Student: The target is a SnoaL-like domain-containing protein: MASALPKPIAAYVEANAQLDVDGMLKPFAADAVLSDNGKRHEGHAELRTLFEDEVIAVKAIFTPDAVRHEDGQVVVEGPAHGDFKGSPIRFTYRFTLENDAIKALEITL

The starting binder is a nanobody, numbered sequentially along its chain: QLQLVESGGGLVQAGGSMRLSCAASGTIIKYNMGWHRQAPGKQRELVARIDRAGTTYDDSVKGRFTISRDNTKNTVYLQMNSLKVEDTAVYYCAAQKQGIFQPLDDGPDYWGQGTQVTVSS

Predicted complex (target, then binder):
């Protein structure tokens, strides 16, 4: 499954598995936007804070098990495991890629 | 800051039903919402919670109580059926900020003032 992911998404997934914030950020464009539950996070500074406070803090690791292309987006689904209530939880990550970088990511359940 | 105001409490006979309401001062869509209760001489305990993944109930109320939310009215409800004397307590509405993931040891950020429910035999 991971071998079917575009390079920037695969890099994110690999870095997340290592809880490596720098590696998780690297695939994102400098002006990238992440949206979760209607909250927007723009640019590397805000994304770093989000990853540190909400992902690393609970050791959340997203493990893709399905990938499809839809409406110009790469839609990646799978469980996330970690030190959080209800683990594992299945998430849908919708990636928008531009110039081989992640321009946008929308996270839903 | 979110403010929560409970209503609907009072006196009810055992076997009866009661519906509690919790009005919020702002949008609740981004919060996990819950009801807790505190009986005389006991610690406050979780009764019911509704979050992104669904609902959770304490075993003592499962099948009798139902939590629901109306995001357009910023209101949370607790329908209590088949009430027992042991359900007598002050009931508190609670709100917890949602993140991508909810830490295991994280609790509510905001609490209401509580509403008394008294179940008589």
């Amino acid at each position: 499954m991971a071998s079917a992911l575009p390079k920037p998404i695969a890099a994110y997934v690999e870095a997340n598995a290592q809880l490596d914030v720098d590696g998780m950020l690297k695939p994102f464009a400098a002006d990238a936007v992440l949206s979760d539950n209607g909250k927007r996070h723009e640019g590397h500074a805000e994304l770093r804070t989000l990853f540190e406070d909400e992902v690393i803090a609970v050791k959340a690791i997203f493990t893709p098990d399905a990938v499809r292309h839809e409406d110009g987006q790469v839609v990646v689904e799978g469980p996330a495991h970690g030190d959080f209530k209800g683990s594992p939880i299945r998430f849908t990550y919708r990636f928008t890629l531009e110039n081989d970088a992640i321009k946008a990511l929308e996270i839903t359940l | 800051q979110l403010q929560l105001v409970e209503s609907g409490g009072g006196l009810v006979q055992a076997g009866g039903s009661m519906r509690l309401s919790c009005a919020a001062s702002g949008t609740i869509i981004k919060y996990n919402m819950g009801w807790h209760r505190q009986a005389p001489g006991k610690q406050r305990e979780l009764v019911a919670r509704i979050d992104r993944a669904g609902t959770t109930y304490d075993d003592s109320v499962k099948g009798r109580f139902t939590i629901s939310r109306d995001n357009t009215k910023n209101t949370v409800y607790l329908q209590m059926n088949s009430l027992k004397v042991e359900d007598t307590a002050v009931y508190y509405c609670a709100a917890q900020k949602q993140g991508i993931f909810q830490p295991l040891d994280d609790g509510p950020d905001y609490w209401g003032q509580g509403t008394q429910v008294t179940v008589s035999s």

All structures and binding effects here are computed, not measured.

Consider G99->K. Does it raise, lower, or preserve binding?

Tutor: It raises predicted binding greatly and becomes the baseline. In the binder's CDR3 loop, glycine only grazes target D36, K39 and E54. Lysine lies against E54, where its positive charge plausibly suits the acid. Binder F101 also gains contact with target V55.

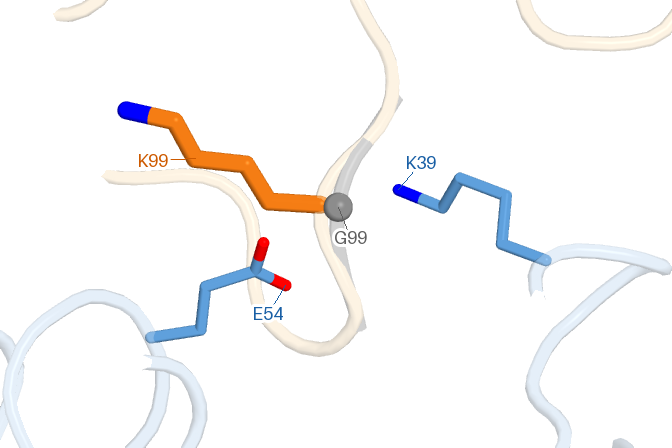
G99->K near target K39 and E54, with the old side chain gray, the new one orange and target residues blue. Here and below, any dashes link polar atoms that lie close in one sampled model; the description keeps to bonds found in a majority of the models.

Student: Should I100->Y/P103->W bind worse than the baseline?

Tutor: Yes, far worse, by prediction. In CDR3, I100 nestles against target D36, L50 and I107, and P103 against target V58. The variant cannot be placed reliably. Two large rings may crowd the site, but neither can be blamed alone.

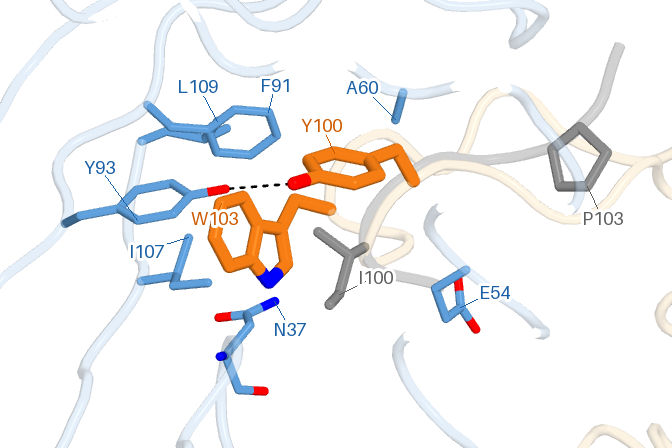
I100->Y/P103->W with target E54, A60, F91, Y93 and I107.

Student: Would Q98->Y/I100->M strengthen the binder's grip?

Tutor: No, the modelled grip weakens. In CDR3, Q98 hydrogen-bonds to target N37 and has a backbone hydrogen bond with target K39. Tyrosine trades these for a bond to target D36, and binder K30 loses contact with K39. Methionine keeps isoleucine's partners, which casts suspicion on tyrosine, though this step doesn't separate them.

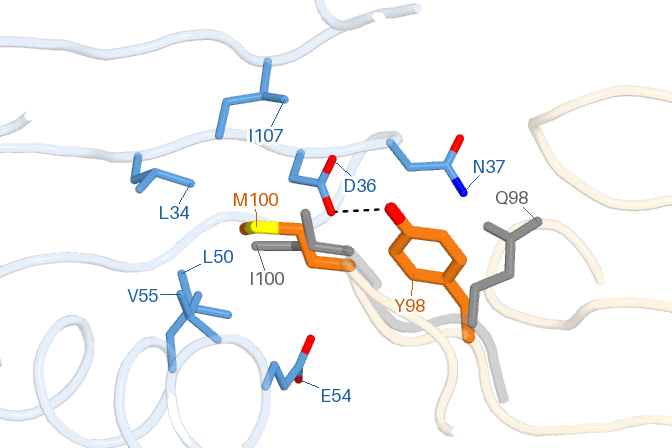
Q98->Y/I100->M with target D36, N37, L50, E54 and I107.

Student: Should I expect R52->I to boost binding?

Tutor: No, expect a decline. This CDR2 arginine forms a salt bridge with target D36. Isoleucine touches target N37 and L109 but cannot pair with a charge, which probably explains the cost. Binder Q102 and D106 also lose contacts with target K85.

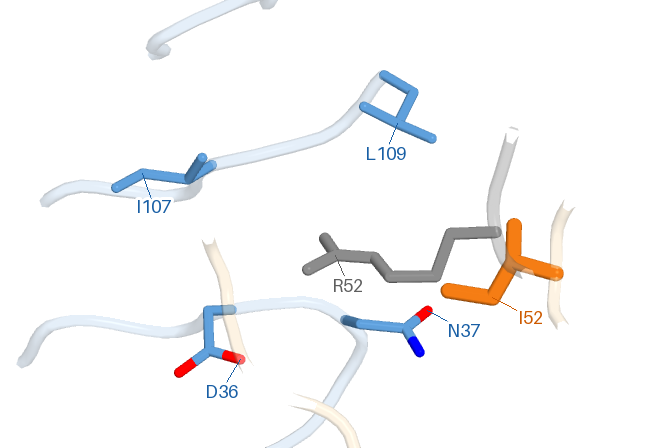
R52->I with target D36, N37 and L109.

Student: Is the K30->F/R49->A variant a weaker or stronger partner?

Tutor: Stronger, the prediction says, and both edits join the baseline. In CDR1, K30 lies against target K39, while phenylalanine covers both G38 and K39. In CDR2, R49 sits near target K85, while alanine makes no lasting contact. Each edit removes a positive charge beside a target lysine, so either or both may relieve repulsion. Binder R52 also gains contact with target N37, although Q98, Q102 and D106 lose some of their contacts.

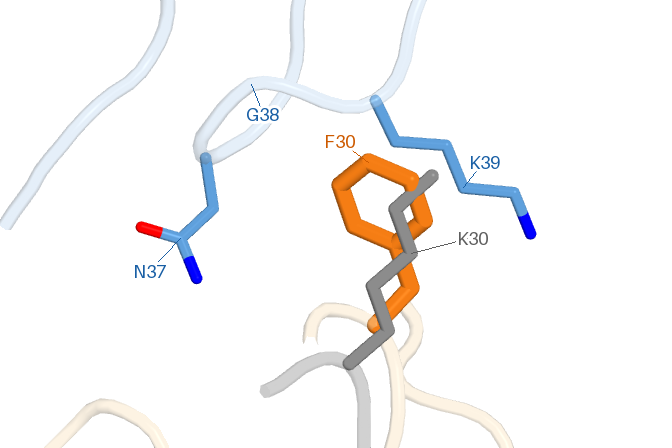
K30->F with target N37, G38 and K39.

Student: Real talk, is Q102->W/L104->H bad news for binding?

Tutor: Yes, predicted binding suffers badly. In CDR3, Q102 bonds backbone to backbone with target K85, and L104 rests on target D83, F84 and K85. No dependable bound arrangement emerges for the variant. Tryptophan's bulk or histidine's polarity might disturb the fit against this target loop.

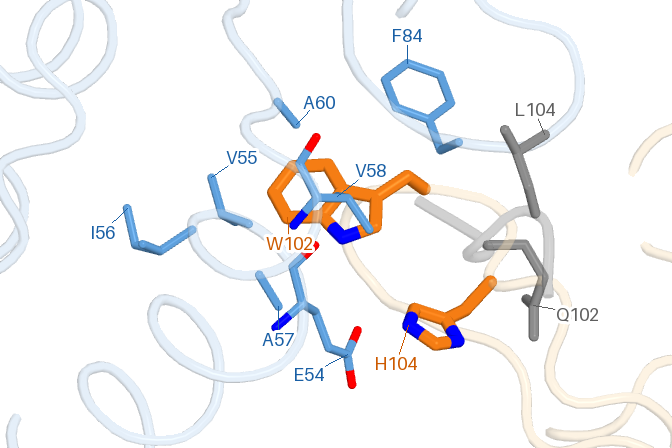
Q102->W/L104->H laid onto the earlier design's pose, with target E54, V58, A60 and F84.

Student: Consider Q96->E. Does it raise, lower, or preserve binding?

Tutor: It preserves predicted binding, so the baseline keeps Q96. This CDR3 glutamine has no stable target partner. Glutamate forms a salt bridge with target K85, and binder Q102 and D106 regain contacts there. The cost of pulling charges out of water may cancel the benefit.

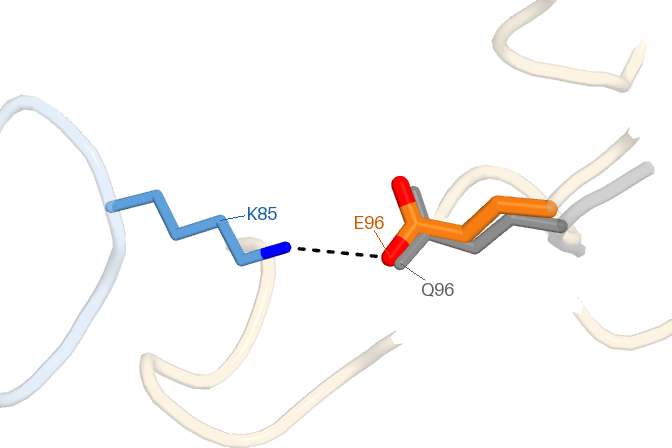
Q96->E with target K85.

Student: In deciding what to keep, should I expect R52->I to bind worse than the present baseline?

Tutor: Yes, it is again predicted to be worse. Isoleucine still touches target N37, but the salt bridge to D36 and the contact with L109 disappear, as does binder Q98's hydrogen bond to N37. A loss in both backgrounds suggests that the charge pair matters.

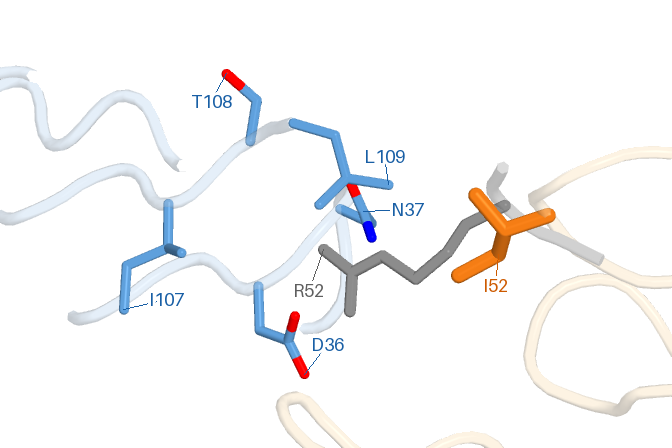
R52->I with target D36, N37, T108 and L109.

Student: Would F101->Y strengthen the grip?

Tutor: No, computed binding stays roughly where it was, and F101 stays too. Either ring at this CDR3 position occupies a hydrophobic pocket of target V55, V58, A60, A80, F84 and F91. Tyrosine adds a hydrogen bond to target Y93, perhaps just repaying the burial of its hydroxyl.

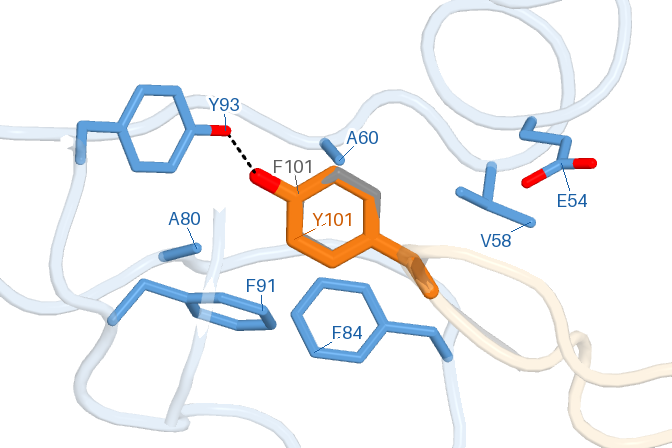
F101->Y with target V58, F84, F91 and Y93.

Student: Should I expect Q102->P to boost binding?

Tutor: No, expect a decline. The backbone bond with target K85 survives, so the local contact doesn't explain it. Elsewhere, binder I100 gains target F91, but R52 loses target L109 and Q98 loses its bond to target N37. Proline's rigidity may shift how the loop sits.

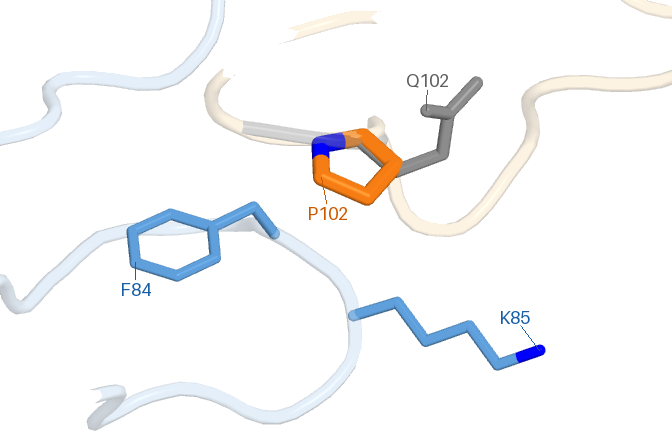
Q102->P with target F84 and K85.

Student: Is the A53->L variant a weaker or stronger partner?

Tutor: Stronger, as modelled, and it becomes the baseline. In CDR2, alanine only brushes target L109. Leucine reaches target I89, a hydrophobic pairing that seems to outweigh binder R52's lost contact with L109.

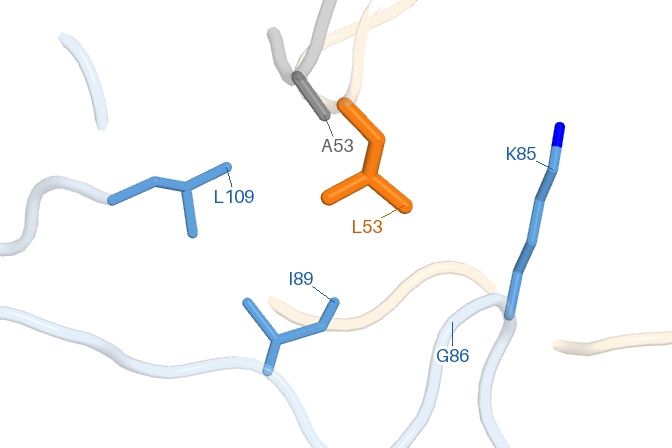
A53->L with target I89 and L109.

Student: Is F101->Y bad news on this baseline?

Tutor: No, the prediction is neutral again, so the edit is left out. Tyrosine keeps the same pocket contacts and bonds to target Y93. An added hydrogen bond need not bring a net gain.

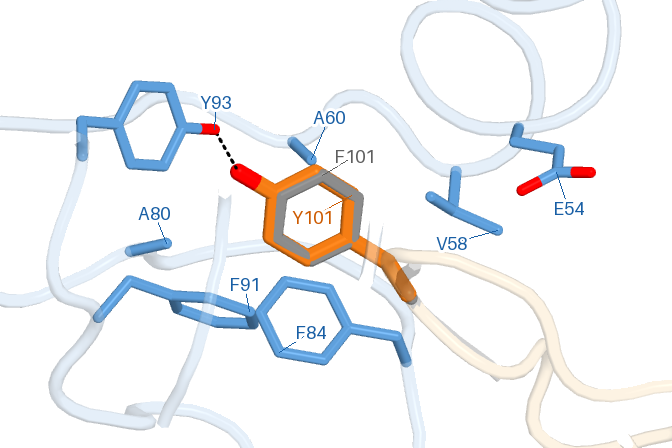
F101->Y with target A60, A80, F91 and Y93.

Student: Consider L53->F. Does binding rise, fall or hold?

Tutor: It is predicted to fall. Phenylalanine keeps leucine's contact with target I89 and adds L109, so the contacts alone don't account for this. Since leucine beats both alanine and phenylalanine, the site may prefer a medium-sized aliphatic side chain.

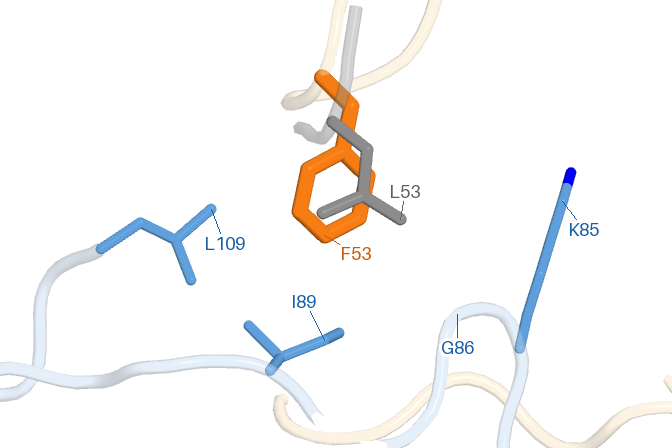
L53->F with target G86, I89 and L109.

Student: Should K99->E/I100->Y bind worse than the baseline?

Tutor: Yes, far worse in the prediction. Glutamate puts a negative charge beside target E54, where lysine offers a positive one. Tyrosine keeps most of isoleucine's contacts, loses target F91, leans on E54 and V55, and hydrogen-bonds to Y93. Repulsion is a plausible cause, but I100->Y also features in the earlier steep decline with P103->W and may share the blame.

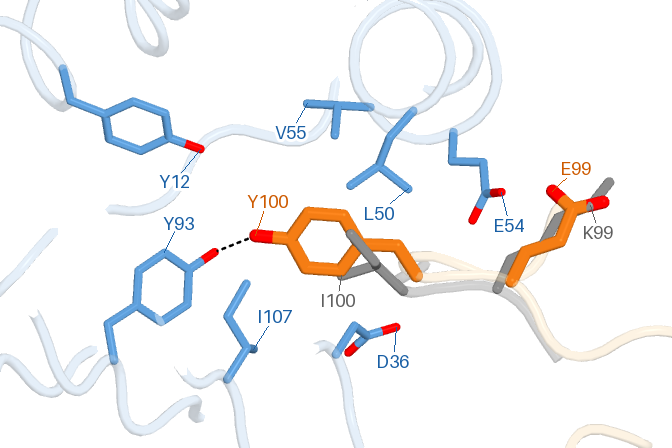
K99->E/I100->Y with target D36, L50, E54, V55 and Y93.

Student: Would L104->P strengthen the grip?

Tutor: No, modelled binding is about the same, and the baseline keeps leucine. Proline retains target F84 while giving up D83 and K85, which suggests that the nonpolar contact with F84 is the useful part.

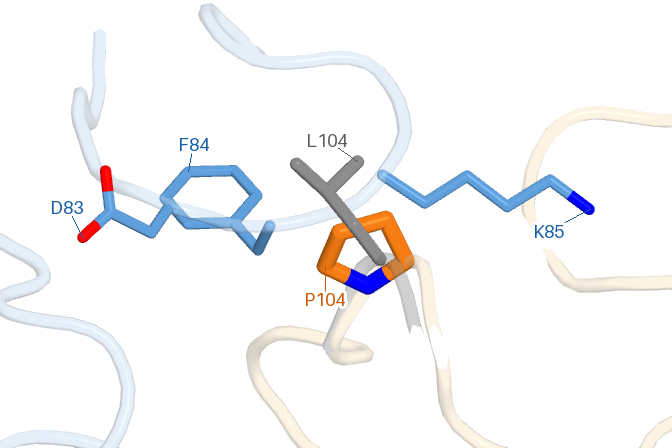
L104->P with target D83, F84 and K85.

Student: Should I expect a boost from F30->H/D51->L?

Tutor: No, expect a decline. Histidine touches target G38 and K39 as phenylalanine does. In CDR2, D51 forms a salt bridge with target K85, which leucine hardly reaches. That loss is the likelier cause, although no step isolates it.

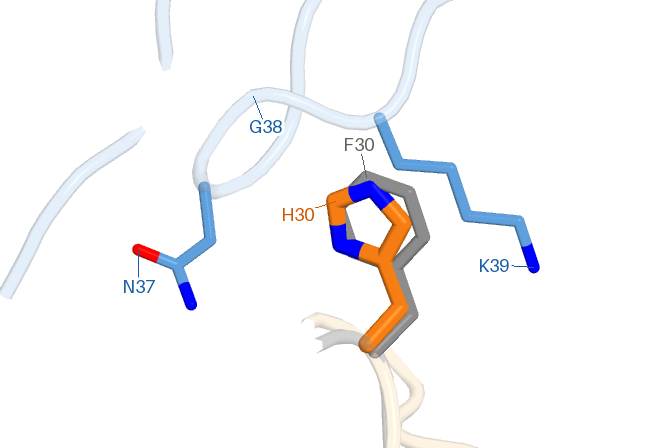
F30->H with target N37, G38 and K39.

Student: Is the F101->R variant a weaker or stronger partner?

Tutor: Much weaker, by prediction. Arginine hydrogen-bonds to target Y93 and the backbone of E54, and still touches F84 and F91, but it loses V55, V58, A60 and A80. Putting a charge in this oily pocket is probably expensive.

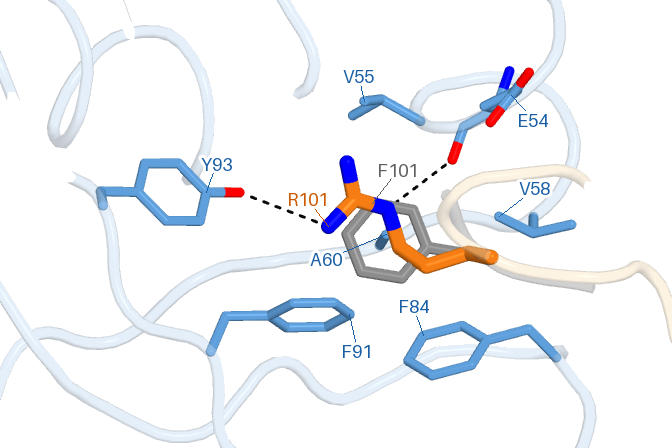
F101->R with target E54, F84, F91 and Y93.

Student: Real talk, is F30->Y/F101->A bad news?

Tutor: No, it's neutral for predicted binding, and the baseline stands. Tyrosine keeps the contacts with target G38 and K39 and adds a hydrogen bond to G38's backbone. Alanine retains only target F84 from the pocket. Either tyrosine offsets a loss, or the F101 ring matters less than its contacts suggest. Both readings fit arginine doing harm beyond removing the ring.

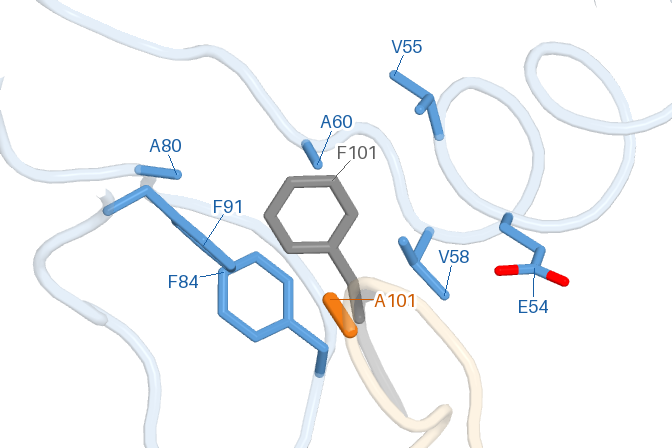
F101->A with target V55, V58, A60, A80, F84 and F91.

Student: Which design comes out best overall?

Tutor: The one carrying K30->F/R49->A/A53->L/G99->K, with a confidently modelled interface and far better predicted binding than the start: QLQLVESGGGLVQAGGSMRLSCAASGTIIFYNMGWHRQAPGKQRELVAAIDRLGTTYDDSVKGRFTISRDNTKNTVYLQMNSLKVEDTAVYYCAAQKQKIFQPLDDGPDYWGQGTQVTVSS

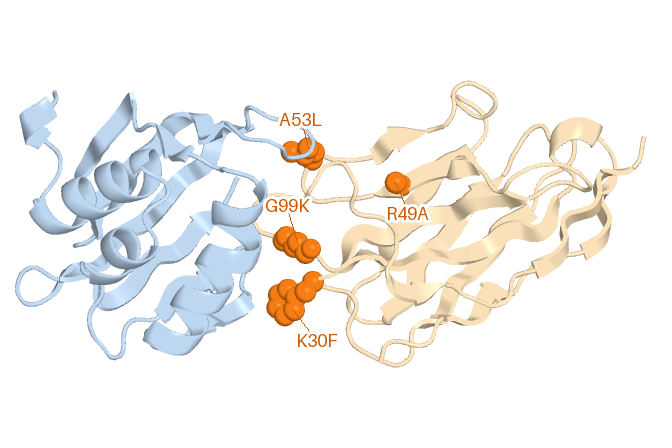
The final complex, with the target pale blue, the binder pale orange and side chains that differ from the start as orange spheres.

Student: So what does this target want from a binder?

Tutor: The predictions favor complementary charges: binder K99 beside target E54, R52 paired with target D36, and probably D51 paired with target K85. They also favor uncharged residues at binder positions 30 and 49, near the target's lysines, though those edits are only judged together.

Nonpolar contacts supply much of the rest. The favored binder has leucine at 53 against target I89, isoleucine at 100 against target L50, F91 and I107, and leucine or proline at 104 against target F84. Phenylalanine or tyrosine suits the pocket at binder position 101, with alanine tolerated alongside Y30. Binder Q98 and the backbone of Q102 add hydrogen bonds, and P103 meets target V58.

The predictions disfavor arginine at 101, phenylalanine at 53 and proline at 102. Paired edits also warn against an acid at 99 and bulky aromatics at 98, 100, 102 or 103. Matching charge and size appears to count for more than adding contacts.